User: I want to understand the surface a small binder covers on this target, a Kazal domain protein from Flavobacteriales. It is an exposed strand, with a loop leading into it and a patch of helix beside it. Here are the two chains.
Target: MVSCNKPLNCVPTPSSNNGICIDSTLIVDNGVCTEEWNPVCGCNGVTYSNSCHATIFGGVTSYVPGECCD
Starting design, an 84-residue minibinder: GIHEIEARLISFRKEKDPLDPNKYIYERRFLAIFFDKNGIFIKEEILANRSKKEKLSKKKMRYIIYNFLKKLYKQYFPKFTFNY

Structure prediction before any mutation:
């Protein structure tokens, strides 16, 4: 079975503060993250492997623990 | 504690930046294996490293990978660099 198995406790996409979801100043060029599975759902509706991926790779300003339901 | 790290590139991905036609997003994944002073396995981690650059030559990419591995090693052994 491919990894299309959604968790039962997915989370709704959080709102961005002041309508600004992506802040490029959070992105660290040549940055490093582990691939630890500790998912977060970003305000852009994207599930990231962990908060490191959401912030320094994705520039996401608002996220909550869990996988996005979307 | 950690006394040795072996790291190797396990995947490489290049994608064109959809917002900038002159830039590429380069993602590299490394398997890092950590050993104690007796050579006993402690842990392994997959590390993702991501950069946005113009199209890189093969030579420049090898240089970037080499410098990443050197920095990773120095992070764990800043004052105890091995004479290897």
Which residues meet there?

Advisor: On the target, the strand runs N30, G31, V32, C33, T34, with D29 just before it and E35 just after. F57, on a helix, adds an aromatic face. The binder lays its third strand alongside. The backbones of its I46, A48 and R50 hydrogen-bond with the target's E35, C33 and N30/G31 respectively, while the side chains of A48 and R50 rest against F57. The side chain of N49 hydrogen-bonds to the backbone of N30 and G31. Around this, binder R29 and K53 form salt bridges with E35 and D29, and F68, on a helix, covers V32. Everything said here about structure or binding comes from computational prediction; none of it has been measured.

User: Start with L47->P. What does L47 do, and how does the mutant fare?

Advisor: L47 sits mid-strand in the binder and its side chain lies against T34 of the target. The mutant is predicted to bind more weakly than the reference, which remains the starting design. The model no longer settles on a clear interface, so no new contacts can be read. Proline probably disrupts the strand, since it is rigid and has no backbone N-H to offer.

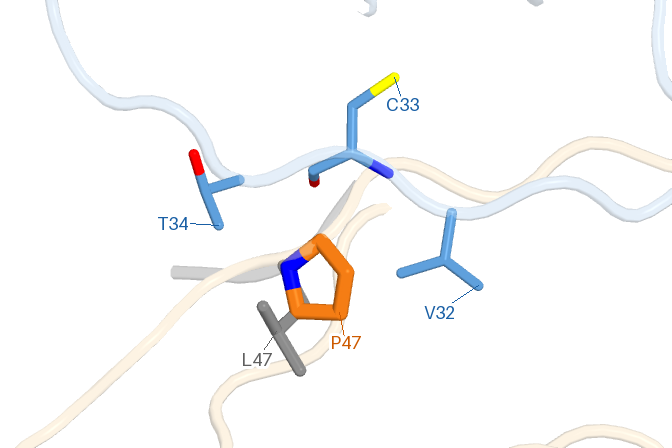
Close-up of L47->P laid onto the earlier design's pose, with the old side chain in gray, the new one in orange and target residues V32, C33 and T34 in blue. These views use one predicted model apiece and draw its polar contacts as dashes; the text counts only contacts that most of the models share.

User: Next, R28->S, on the neighboring strand?

Advisor: R28 hydrogen-bonds to the target's N30. By the model, the serine mutant is less likely to bind, and the reference stays. Its placement is too uncertain to list contacts for S28. A likely reason is reach: serine is polar but far shorter than arginine.

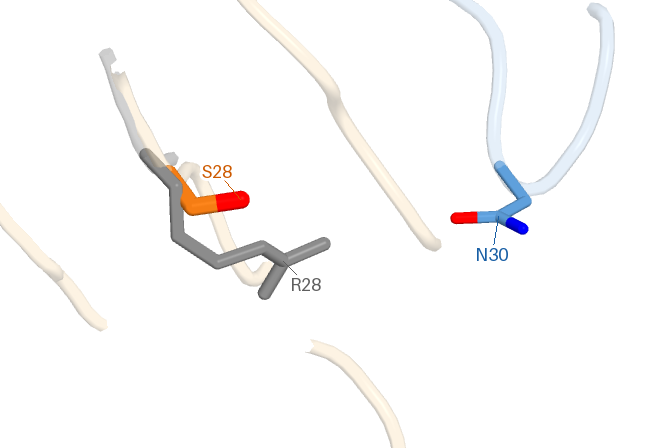
Close-up of R28->S beside target residue N30.

User: And R50->K + K52->I together?

Advisor: R50 pairs with N30 and G31 through its backbone and lays its side chain on F57. K52, in the loop after the strand, hydrogen-bonds to D29 through its backbone. This double mutant is predicted to bind more weakly, so neither mutation is kept. The predicted interface is not reliable enough to show what replaces those contacts. Lysine keeps the charge of R50 but not its broad, flat end, while isoleucine removes a positive charge near acidic D29. Either could matter, and the pair cannot be separated.

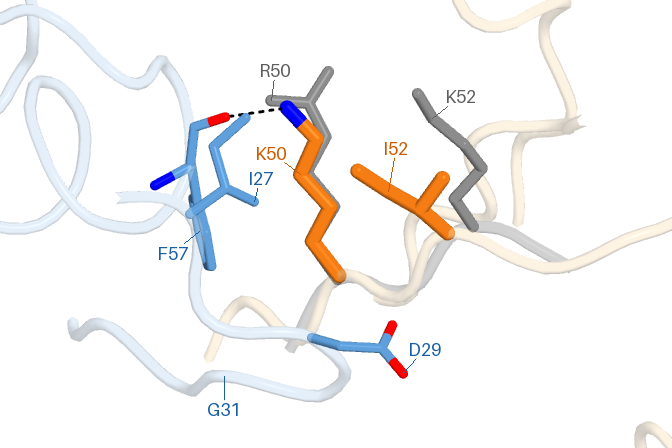
Close-up of R50->K + K52->I with target residues I27, D29, G31 and F57.

User: What about I64->Q, on the binder's helix?

Advisor: In the reference, I64 has no lasting contact with the target. The mutant is predicted to bind about as well as the reference, which is left unchanged. Q64 makes no lasting contact either. Elsewhere, R29 now also rests against E35, while N49 loses its touch on V32. A residue at the margin can probably change polarity at little cost.

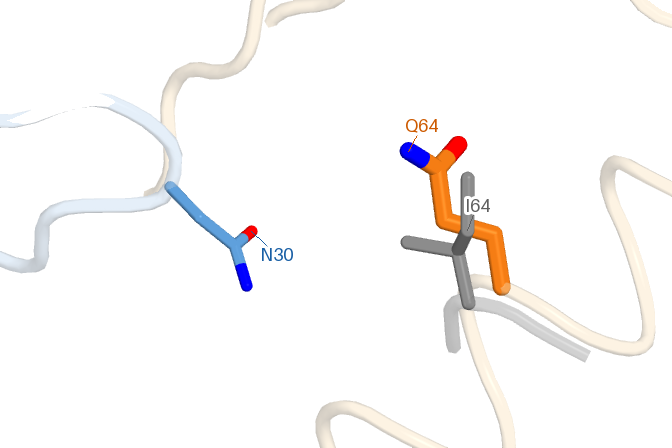
Close-up of I64->Q near target residue N30.

User: Now R50->M by itself?

Advisor: This tests the residue that spans N30, G31 and F57 without a second mutation to confuse matters. The mutant is less likely to bind, by the model, and the reference keeps its arginine. No dependable set of contacts emerges for M50. Methionine is long and flexible but uncharged, so the loss of arginine's charge is a plausible cause.

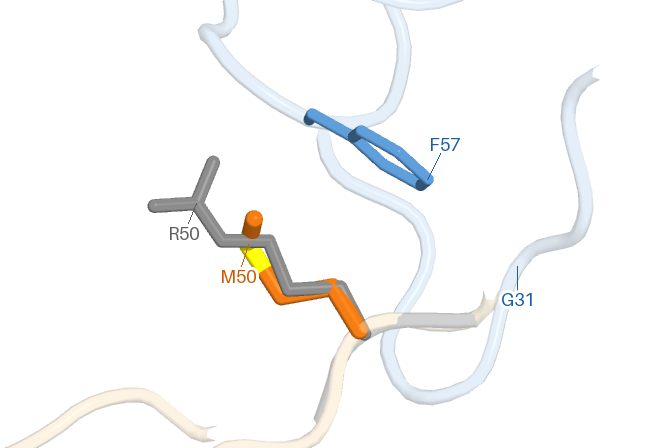
Close-up of R50->M with target residues G31 and F57.

User: Then F12->L + L19->F, two positions away from the main contacts?

Advisor: F12 is on the binder's first strand and L19 in a loop; neither has a lasting contact with the target. The mutant is predicted to bind more tightly, and it becomes the new reference, carrying both mutations forward. Yet L12 and F19 show no lasting target contact either. The contacts don't explain the gain, and nothing here says which mutation is responsible.

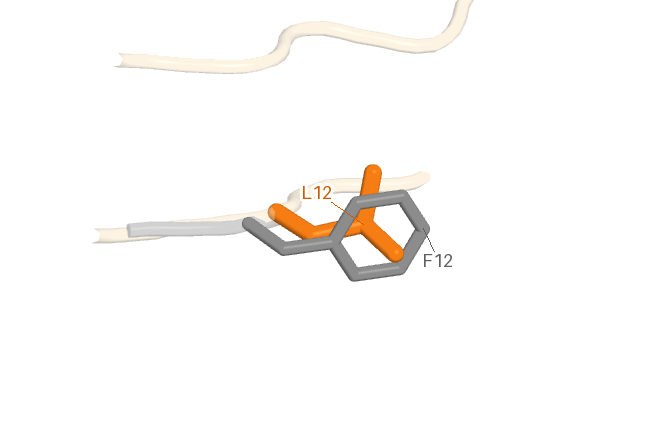
Close-up of F12->L, with no target residue near enough to be drawn.

User: On that reference, how does I46->L + R50->A do?

Advisor: I46 pairs with E35 through its backbone and its side chain leans on the same residue; R50 holds N30, G31 and F57 as before. The double mutant is predicted to bind much more weakly and is not kept. The model gives no trustworthy contacts for L46 or A50. Alanine has neither the length nor the charge of arginine, which may account for much of the loss, though the leucine could contribute.

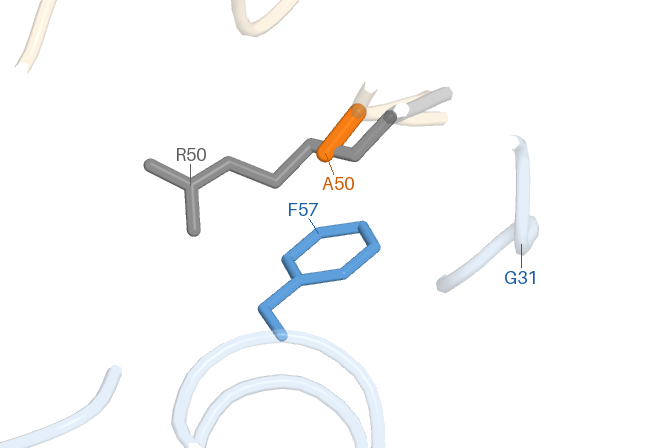
Close-up of R50->A with target residues G31 and F57.

User: K53->E reverses a charge in the loop. What happens?

Advisor: K53 forms a salt bridge with D29 in the starting design, but has no lasting target contact in the current reference. The mutant is much more likely to bind, by the model, and becomes the reference, now with L12, F19 and E53. E53 itself gains no lasting contact. Instead, F19 now lies against the target's I22, S24 and I27, while N49 loses V32 and S51 loses N30. The greasy contacts of F19 may help, but why a glutamate at 53 should bring them about is not evident, especially with acidic D29 in the region.

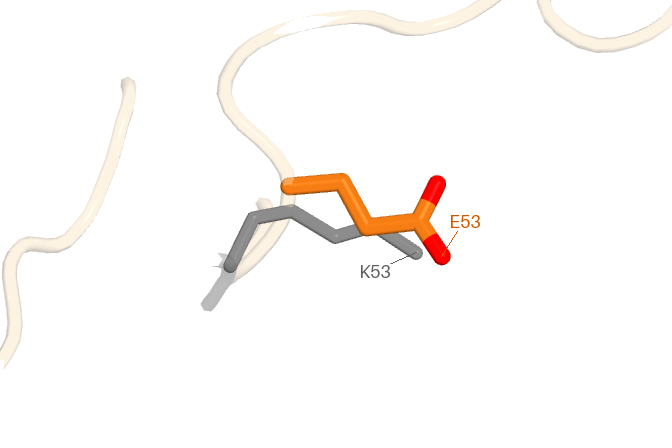
Close-up of K53->E, with no target residue near enough to be drawn.

User: Does A48->I change anything?

Advisor: A48 pairs with C33 through its backbone and touches F57. The mutant is predicted to bind about as well as the reference, so alanine stays. I48 keeps the backbone pairing and F57, and also reaches E35 and H53. The site evidently has room for a larger side chain, but the added contact brings no predicted benefit.

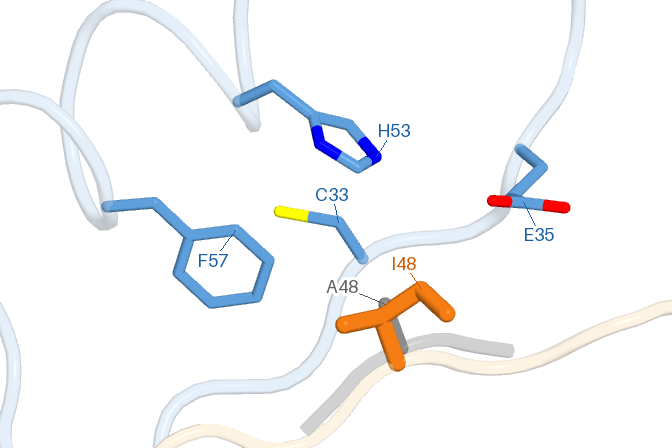
Close-up of A48->I with target residues C33, E35, H53 and F57.

User: And F19->L + R29->H?

Advisor: F19 covers I22, S24 and I27, and R29 has its salt bridge with E35. Together the mutations leave predicted binding roughly level, and the reference stands. L19 keeps only S24, while H29 hydrogen-bonds to E35 and rests on it. The binder's E27 also comes close to E35, where like charges should repel. Leucine remains greasy and histidine can still hydrogen-bond, which may be why the pair is tolerated.

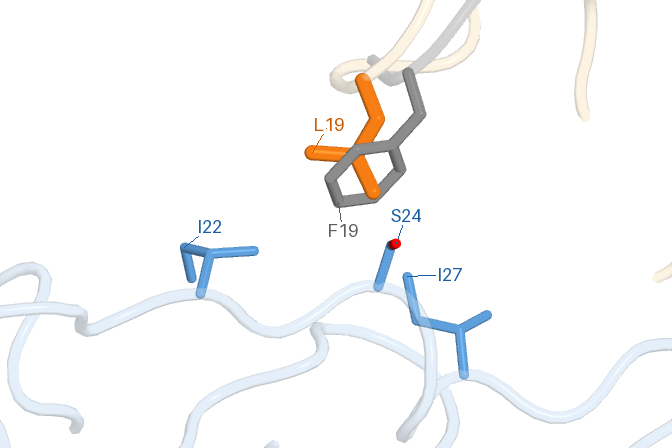
Close-up of F19->L with target residues I22, S24 and I27.

User: Try I46->T + A48->R.

Advisor: Here I46 pairs with and leans on E35, while A48 pairs with C33 and touches F57. No clear change in binding is predicted, and neither mutation is carried forward. T46 retains both contacts of I46. R48 keeps its pairing, reaches E35, H53 and F57, and adds a salt bridge with E35; binder E45 also touches T34. The opposite charges suit each other, but any benefit may be offset elsewhere.

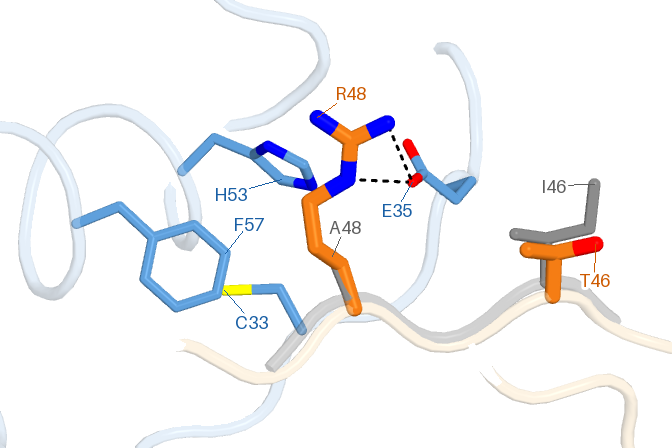
Close-up of I46->T + A48->R with target residues C33, E35, H53 and F57.

User: How about F19->N + R50->I?

Advisor: F19 is the cover over I22, S24 and I27, and R50 the link to N30, G31 and F57. This mutant is predicted to bind more weakly, so the reference is unchanged. N19 only grazes its three neighbors, whereas I50 keeps the listed contacts of R50. E27 again nears E35. Polar asparagine is a poor match for two isoleucines, and isoleucine lacks arginine's charge; the pair doesn't show which matters more.

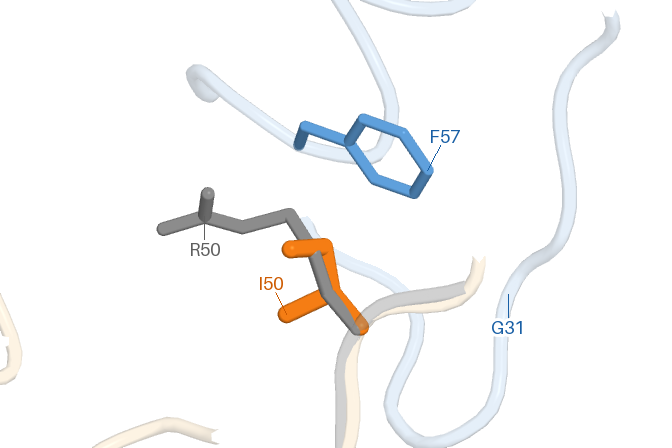
Close-up of R50->I with target residues G31 and F57.

User: R50->H + F68->M?

Advisor: Besides R50's contacts, this involves F68, which now covers V32, C33 and T34. By the model, the mutant is much less likely to bind, and both original residues stay. H50 preserves the listed contacts, M68 loses T34, and N49 regains V32. Methionine lacks phenylalanine's aromatic ring and histidine is shorter than arginine, but such small contact changes don't fully explain so large a drop.

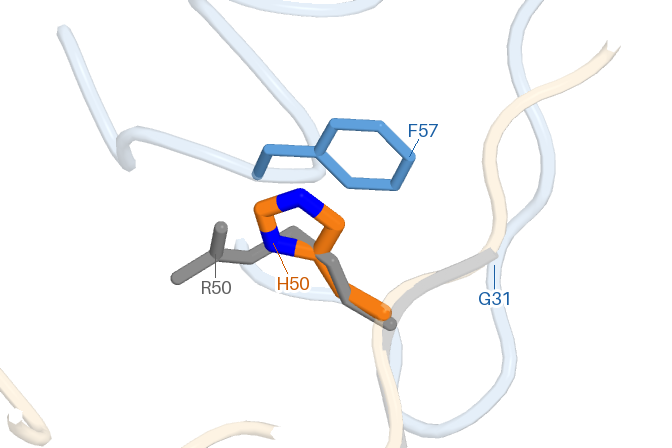
Close-up of R50->H with target residues G31 and F57.

User: Now L72->K, further along the helix?

Advisor: L72 makes only slight contact with T34. The mutant is predicted to bind with much the same strength, and leucine is retained. K72 rests more firmly on T34, but this single contact at the edge seems to count for little.

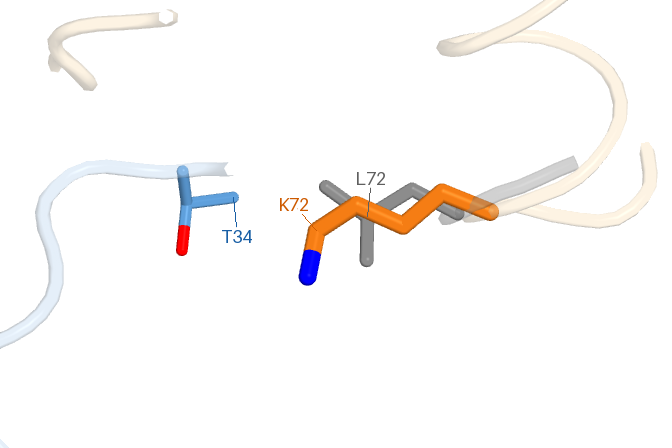
Close-up of L72->K with target residue T34.

User: And E45->L, at the start of the third strand?

Advisor: E45 has a faint contact with T34. Predicted binding is again about equal to the reference, which keeps its glutamate. L45 has no lasting contact with the target, so the original touch was probably of little weight.

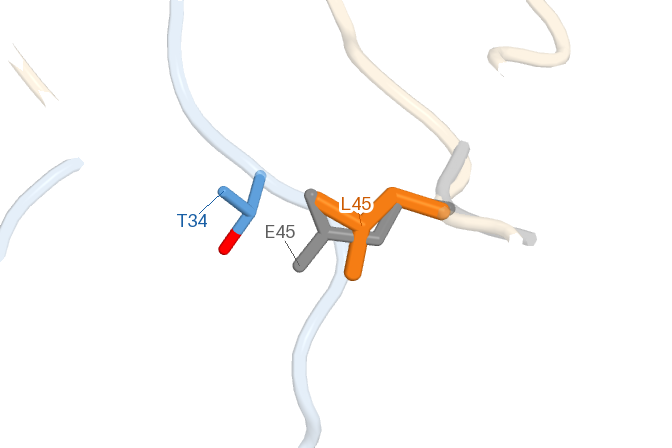
Close-up of E45->L with target residue T34.

User: Finally, R50->L + F68->W?

Advisor: Both central anchors change: R50 on N30, G31 and F57, and F68 on V32, C33 and T34. The mutant is predicted to bind much more weakly and is set aside. No clear interface remains to be read. Leucine loses arginine's charge and length, and tryptophan may be too bulky for phenylalanine's place, though the two effects can't be divided.

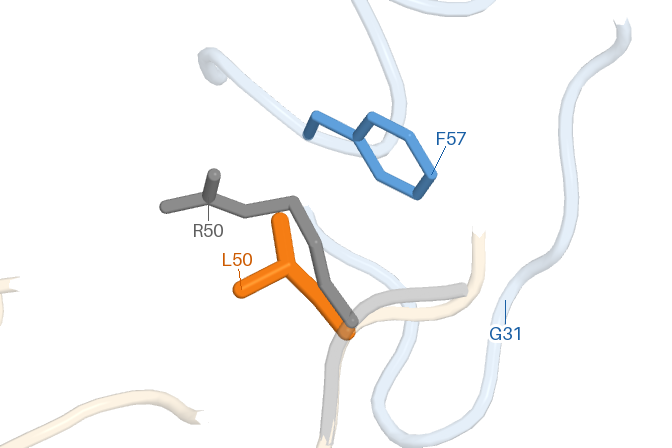
Close-up of R50->L laid onto the earlier design's pose, with target residues G31 and F57.

User: Which design stands at the end?

Advisor: The best is the starting design with F12->L, L19->F and K53->E, predicted to bind far more tightly than the start.
Final design: GIHEIEARLISLRKEKDPFDPNKYIYERRFLAIFFDKNGIFIKEEILANRSKEEKLSKKKMRYIIYNFLKKLYKQYFPKFTFNY

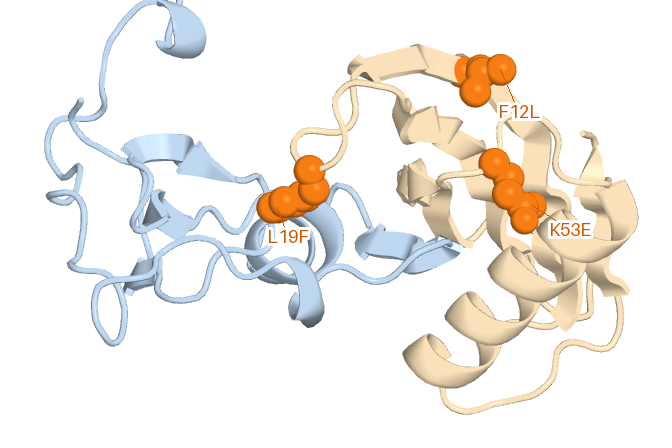
The whole final complex, with the target in pale blue, the binder in pale orange and the side chains that differ from the start as orange spheres.

User: So what does this target want from a binder?

Advisor: The predictions favor a strand laid along N30 to E35, paired through the backbones of 46, 48 and 50, with no proline at 47. Position 50 wants arginine: methionine alone weakens predicted binding, and lysine, alanine, isoleucine, histidine and leucine all appear in weaker mutants, though each with a second mutation. Arginine is also favored at 28, where serine does worse. At 29, a partner for acidic E35 makes sense; histidine is tolerated alongside F19->L.

Position 68 seems to want phenylalanine over V32, C33 and T34, but methionine and tryptophan were tried only with changes at 50. At 19, a greasy side chain suits I22 and I27, and asparagine looks doubtful. Position 48 accepts alanine or isoleucine, and arginine when paired with I46->T. Glutamate at 53 is strongly favored, for reasons the contacts leave open. Positions 45, 64 and 72 tolerate the single changes tried, so they matter less than keeping the central strand and its anchors intact.